# Side-chain preferences of a minibinder against an actinomycete carboxyltransferase domain-containing protein

The target is a carboxyltransferase domain-containing protein from Actinomycetes.

Target sequence: MVPPRPLTALRVAPGPRADWFSPAAAHALTSTSWTVQPASDRTGVRLGGNALGRRIGDLPSEPTVIGAIQVPPDGQPIVLGPDAGVSGGYPVLAVVLDADVDALAQVRPGEQVRFRWA

Starting minibinder sequence: MSEYYSGISPKYALSVALRFMRAALKTKQFNEDHFLDYARIIEIFFEDDKELSEEFKKIINKAEKKAKKSSSSEEFVREFYHYLSEFFEEFR

The two are predicted to dock like this:
Amino acid sequence: MVPPRPLTALRVAPGPRADWFSPAAAHALTSTSWTVQPASDRTGVRLGGNALGRRIGDLPSEPTVIGAIQVPPDGQPIVLGPDAGVSGGYPVLAVVLDADVDALAQVRPGEQVRFRWA
Amino acid sequence: MSEYYSGISPKYALSVALRFMRAALKTKQFNEDHFLDYARIIEIFFEDDKELSEEFKKIINKAEKKAKKSSSSEEFVREFYHYLSEFFEEFR
């Protein structure tokens, strides 16, 4: 079955730890075509691409929000899904807007995802 | 200022901040300093509108004063969410 259309650029706004990232990382988020990784599921969409640099340090836990883009130490983002039930320990650079979150439920491993600042 | 965030609507940035505050209230995960810090990140996107920027700064300053007087972190986050929600509705 052929998908109705490829994913368009998903709109994002700055997350609560956007200050943990350089302007270069913010640019890389929106300039990379991210590949959906096989380990993706309803807890999160794992993305592969240009690794995002982030500040190193202890981060107090914060609530999870669907669409939050967490950046682990390896720089490969995770976009939190509806079943993400635990507090995240990774800084959130950006958050997918509510209107665009449903499109993430349609992605499959190997497909491409792009972001744009809204 | 924030060249790499060019084109970001202050309204969308604020709406995401409100989503985090709602989540904090629902899950009882309160960190007053983090929400104040987040508000300061968002403030950058109001810099092109002096009147809105000044109003937003007044809200942040009011919230800081209340944080010093609050009996609990939950009370602070609830009140801060209320102030920002009202500002968001006026912002359109």

Every structure and binding outcome described here is computed, and none comes from measurement.

## The first helix and its neighbours

The first mutant combines S to I at position 9, V to F at position 16 and R to M at position 19, and is predicted to destabilize the complex severely. In the parent sequence, the binder's S9 forms a backbone hydrogen bond with target A118, and its V16 rests on target A13 and V95. Its R19 forms a salt bridge with target D98 and hydrogen bonds to the target backbone at I66 and V96, which methionine cannot reproduce. The mutant has no reliable pose, so the damage cannot be apportioned.

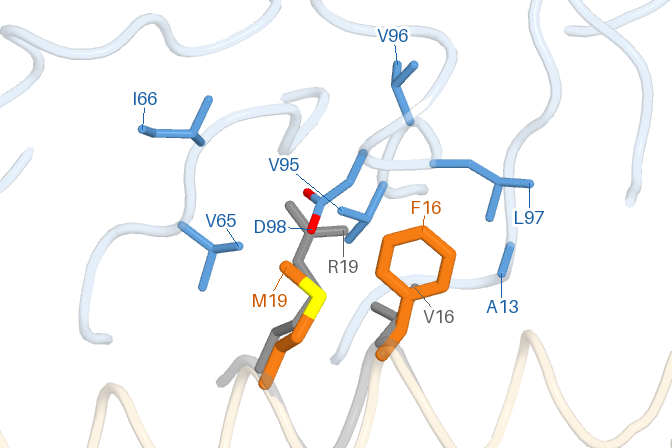
V to F at position 16 and R to M at position 19 near target A13, V95 and D98, with old side chains gray, new ones orange and target residues blue. Dashes in these pictures mark polar contacts in a single prediction; the description keeps to bonds found in a majority of the models.

With I to V at position 8, T to S at position 27 and K to P at position 50, binding probably persists unchanged. Valine keeps isoleucine's contacts with target P14, W117 and A118. Position 27 only grazes the target, and position 50 makes no lasting contact. The parent sequence stays in place, as it does unless a mutant improves on it.

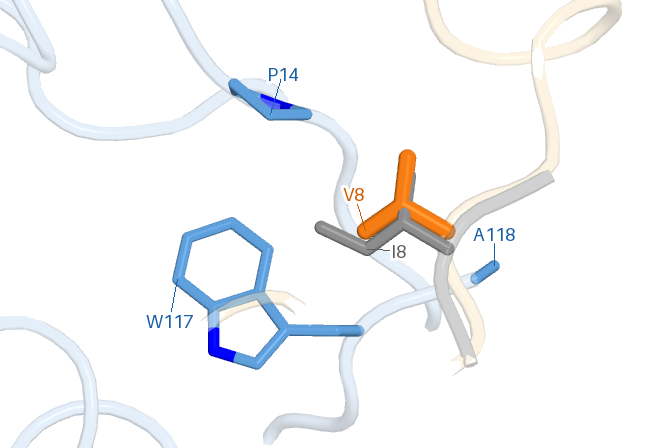
I to V at position 8, with target P14, W117 and A118.

A mutant with F to N at position 20, T to V at position 27 and I to L at position 41 is expected to bind less strongly than the parent sequence. The binder's F20 covers target P16, V65 and V95, whereas asparagine reaches only P16. V27 gains packing, but L41 loses it against target D19. A polar amide may suit the nonpolar patch poorly, although no substitution is isolated.

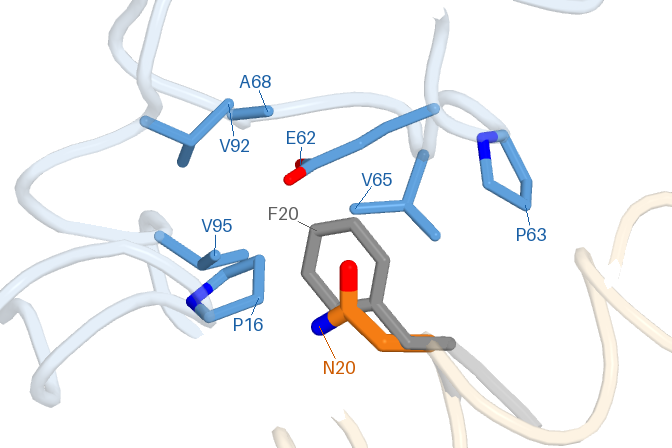
F to N at position 20, with target P16, V65 and V95.

Substituting F to K at position 20 alone greatly destabilizes the modelled complex, leaving no dependable pose. The likely cause is the cost of burying a charge against the target's proline and valines.

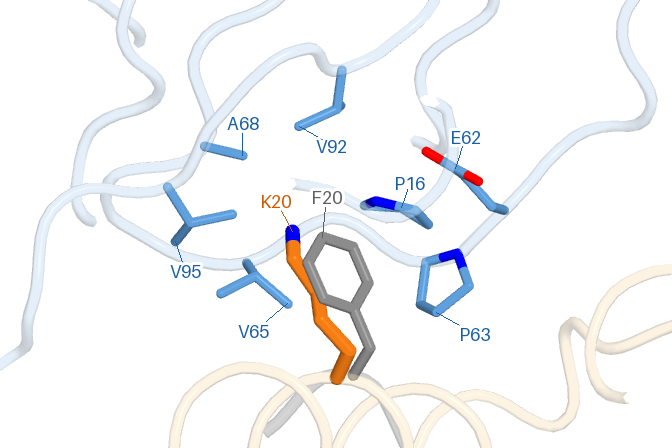
F to K at position 20, overlaid on the parent's pose beside target P16, V65 and V95.

## The N-terminal loop and the second helix

For Y to A at position 5, I to F at position 8 and S to G at position 9, predicted binding stays about the same. Alanine gives up tyrosine's packing on target P14, A26 and W117, but the binder's F8 still covers P14 and W117 and may compensate. Glycine keeps the bond to target A118, which requires no side chain.

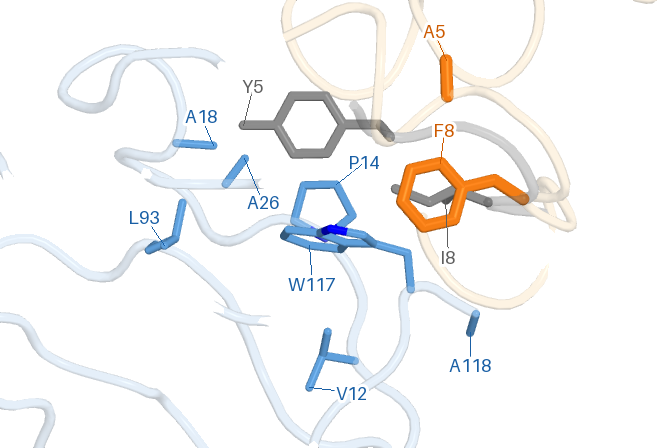
I to F at position 8 and Y to A at position 5, with target P14, A26 and W117.

The mutant with Q to M at position 29, Y to F at position 38 and I to F at position 41 is modelled to bind about as strongly as the parent sequence. In the loop between the binder's first two helices, M29 trades a hydrogen bond to target S87 for broader packing. In the second helix, F38 loses the hydrogen bond to the target's P14 backbone but stays on G15 and P16, while F41 shifts to target P14 and A18.

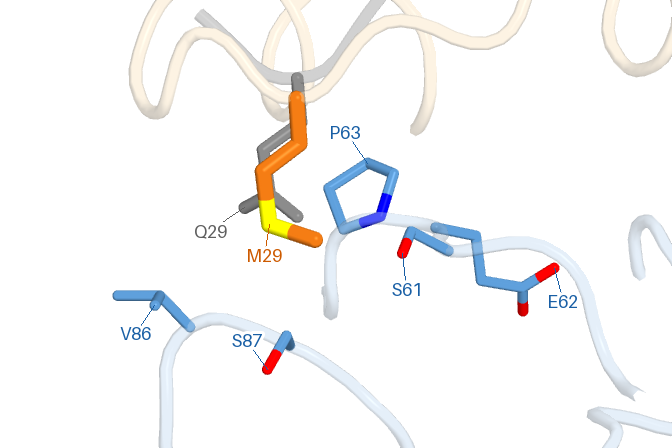
Q to M at position 29, with target S61, E62, P63 and S87.

Together, Y to M at position 12, A to M at position 24 and Y to M at position 38 destabilize the predicted complex. The binder's M12 keeps target L97 but loses A118, and its M38 keeps target P16 but loses G15 and the backbone bond. New packing of M24 on target P63 apparently does not offset these losses.

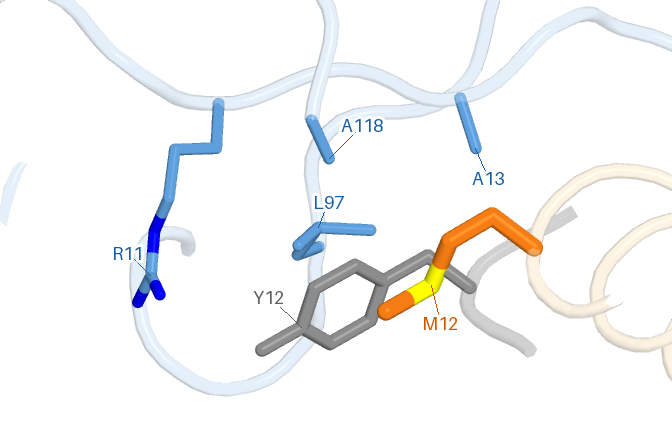
Y to M at position 12, with target L97 and A118.

## The target surface around V65 and D98

With F to V at position 20, binding probably holds steady. Like asparagine, valine retains only target P16, so full coverage of the patch seems dispensable. Being nonpolar may matter more here than being large.

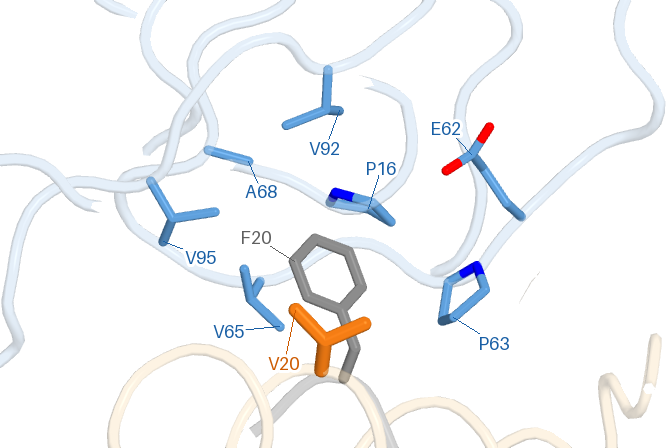
F to V at position 20, with target P16, V65 and V95.

The mutant with R to Y at position 19 is expected to bind far less strongly than the parent sequence, and no credible pose emerges. Tyrosine has no charge to pair with target D98, and its rigid ring is unlikely to reproduce arginine's bonds to the target backbone.

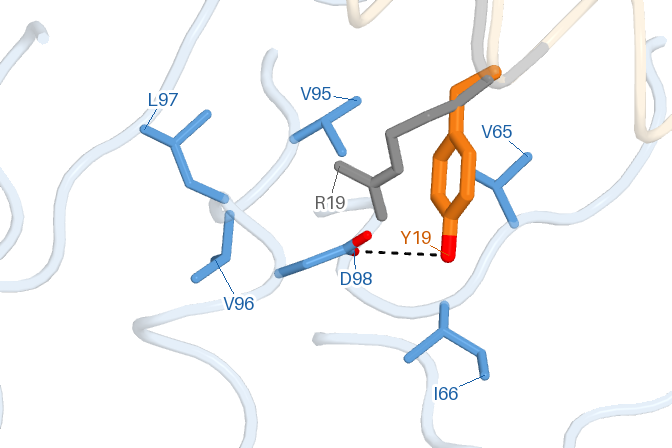
R to Y at position 19, with target I66, V96 and D98.

Combining I to L at position 8, S to E at position 9 and Y to K at position 38 is predicted to destabilize the complex. Leucine exchanges target W117 for A13, and the backbone bond from position 9 to target A118 lapses. Lysine keeps only target P16, as methionine did at position 38. Any of these changes could contribute.

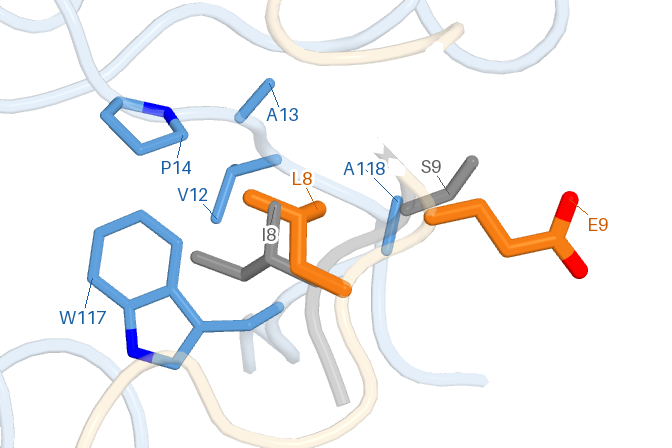
I to L at position 8 and S to E at position 9, with target A13, P14, W117 and A118.

For Y to W at position 5, I to L at position 8 and F to Y at position 20, computed binding is essentially unaltered. Tryptophan adds target A18, while leucine again loses target W117. Tyrosine preserves phenylalanine's contacts and also reaches target P63, suggesting that a hydroxyl is acceptable when carried on a ring.

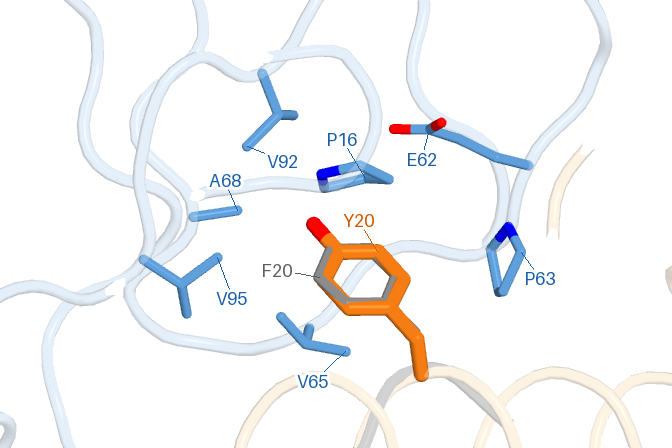
F to Y at position 20, with target P16, P63, V65 and V95.

With R to K at position 19, N to R at position 31 and I to T at position 41, the mutant is expected to match the parent sequence. Lysine keeps the salt bridge to target D98 and the bond to I66, losing that to V96. The binder's R31 settles on target P60, and its T41 makes only slight contact. Comparison with methionine and tyrosine points to positive charge as the main requirement at position 19.

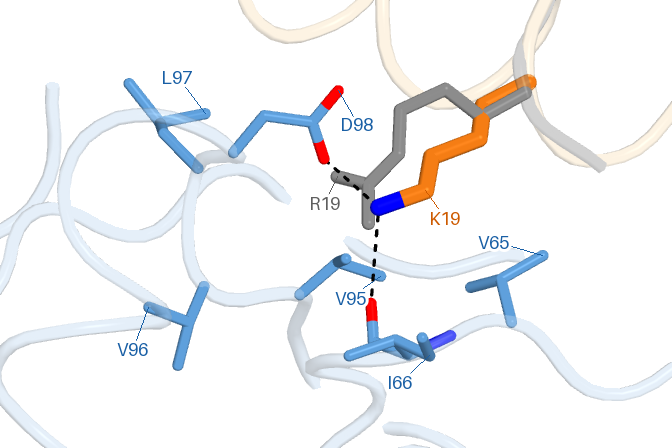
R to K at position 19, with target I66, V96 and D98.

## The margins of the interface

The set of F to T at position 20, Q to I at position 29 and H to E at position 34 sharply destabilizes the modelled complex, which has no trustworthy pose. Threonine brings a short polar group to the nonpolar patch, isoleucine cannot hydrogen-bond to target S87, and glutamate replaces a histidine bonded to target R17. Their effects cannot be separated.

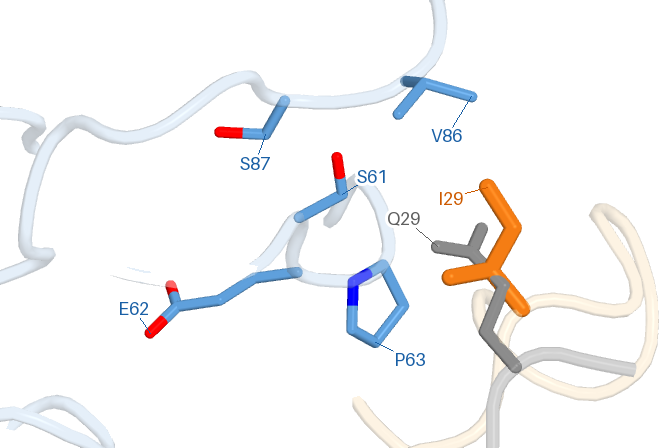
Q to I at position 29, with target P63 and S87.

With Y to N at position 12, binding probably improves, and this mutant becomes the parent sequence. Asparagine, in the first helix, touches target L97 and A118 just as tyrosine did, while the binder's distant Q29 gains a hydrogen bond to the target's E62 backbone. The local contacts do not explain the gain.

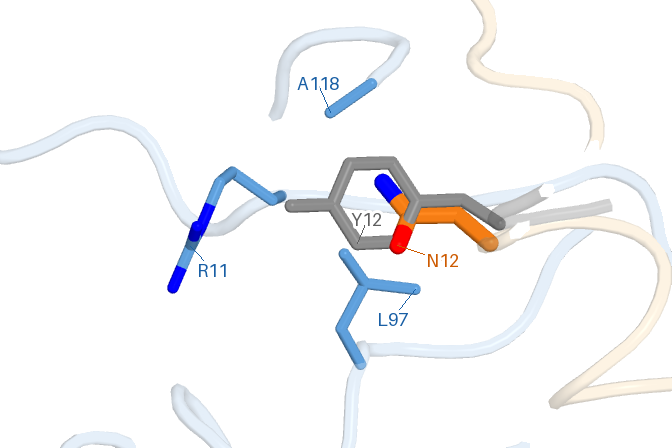
Y to N at position 12, with target R11, L97 and A118.

The mutant with Y to L at position 38 is predicted to bind less strongly than this new parent sequence. Leucine keeps target P16 but loses G15 and the bond to P14. Since methionine and lysine also lose G15 and phenylalanine does not, a flat ring seems best suited to this glycine-proline stretch.

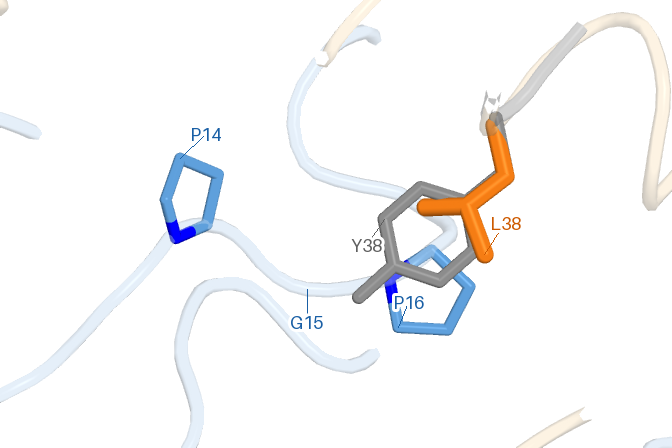
Y to L at position 38, with target P14, G15 and P16.

Together, Y to D at position 4, I to V at position 8 and Y to F at position 38 stabilize the computed complex, and all are carried forward. Aspartate keeps the loop's contact with target P23 and its backbone bond to W117, adding packing on A26 and a hydrogen bond to H27. V8 and F38 preserve their predecessors' packing. Both appeared earlier in neutral mutants, which makes D4 a plausible but unproven source of the gain.

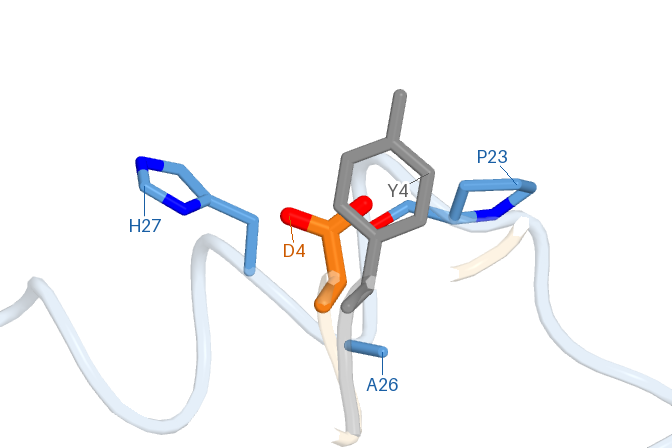
Y to D at position 4, with target P23, A26 and H27.

For S to E at position 9, binding probably remains as it is. Serine only brushes target A118 in this parent sequence, and glutamate restores the backbone bond and adds packing without evident benefit. The substitution is not retained.

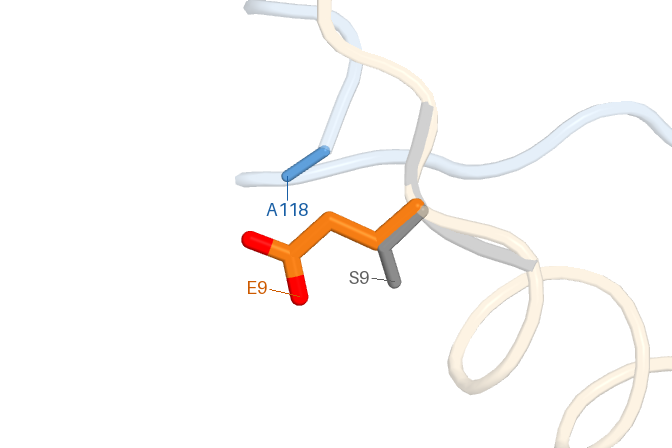
S to E at position 9, with target A118.

The mutant with S to P at position 6, F to Y at position 20 and D to N at position 37 is expected to bind more strongly than the parent sequence, and replaces it. Proline packs on target W117, which serine only skims, and may stiffen the loop. Y20 keeps phenylalanine's contacts. N37 hydrogen-bonds to target D19, where aspartate made no steady contact and may have been repelled. None can be credited individually.

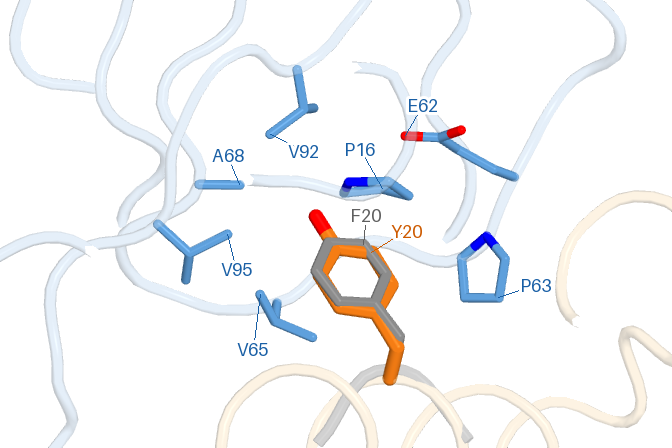
F to Y at position 20, with target P16, P63, V65 and V95.

## What the target asks of a binder

This last mutant is the best design overall, with a confidently modelled interface and predicted binding far better than at the start. It carries D4, P6, V8, N12, Y20, N37 and F38.

Final sequence: MSEDYPGVSPKNALSVALRYMRAALKTKQFNEDHFLNFARIIEIFFEDDKELSEEFKKIINKAEKKAKKSSSSEEFVREFYHYLSEFFEEFR

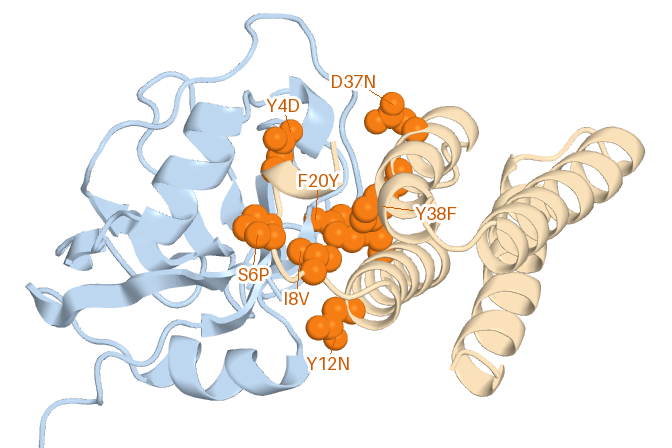
The final complex, with the target pale blue, the binder pale orange and side chains that differ from the start as orange spheres.

The predictions favor a positive side chain at binder position 19, arginine or lysine, facing target D98. Position 20 suits phenylalanine, tyrosine or valine at the nonpolar patch around target P16, and position 38 suits an aromatic ring on target G15 and P16.

The N-terminal loop is more permissive, with various hydrophobic residues at position 8 covering target P14 and usually W117. Asparagine is favored over tyrosine at position 12, and in the final model it hydrogen-bonds to the target's A118 backbone. D4, P6 and N37 are supported only in combination with other substitutions.

The predictions argue against removing the charge at position 19, placing lysine at position 20, or giving up the ring at position 38. Small polar residues at position 20 are also suspect, although they appear only alongside other substitutions.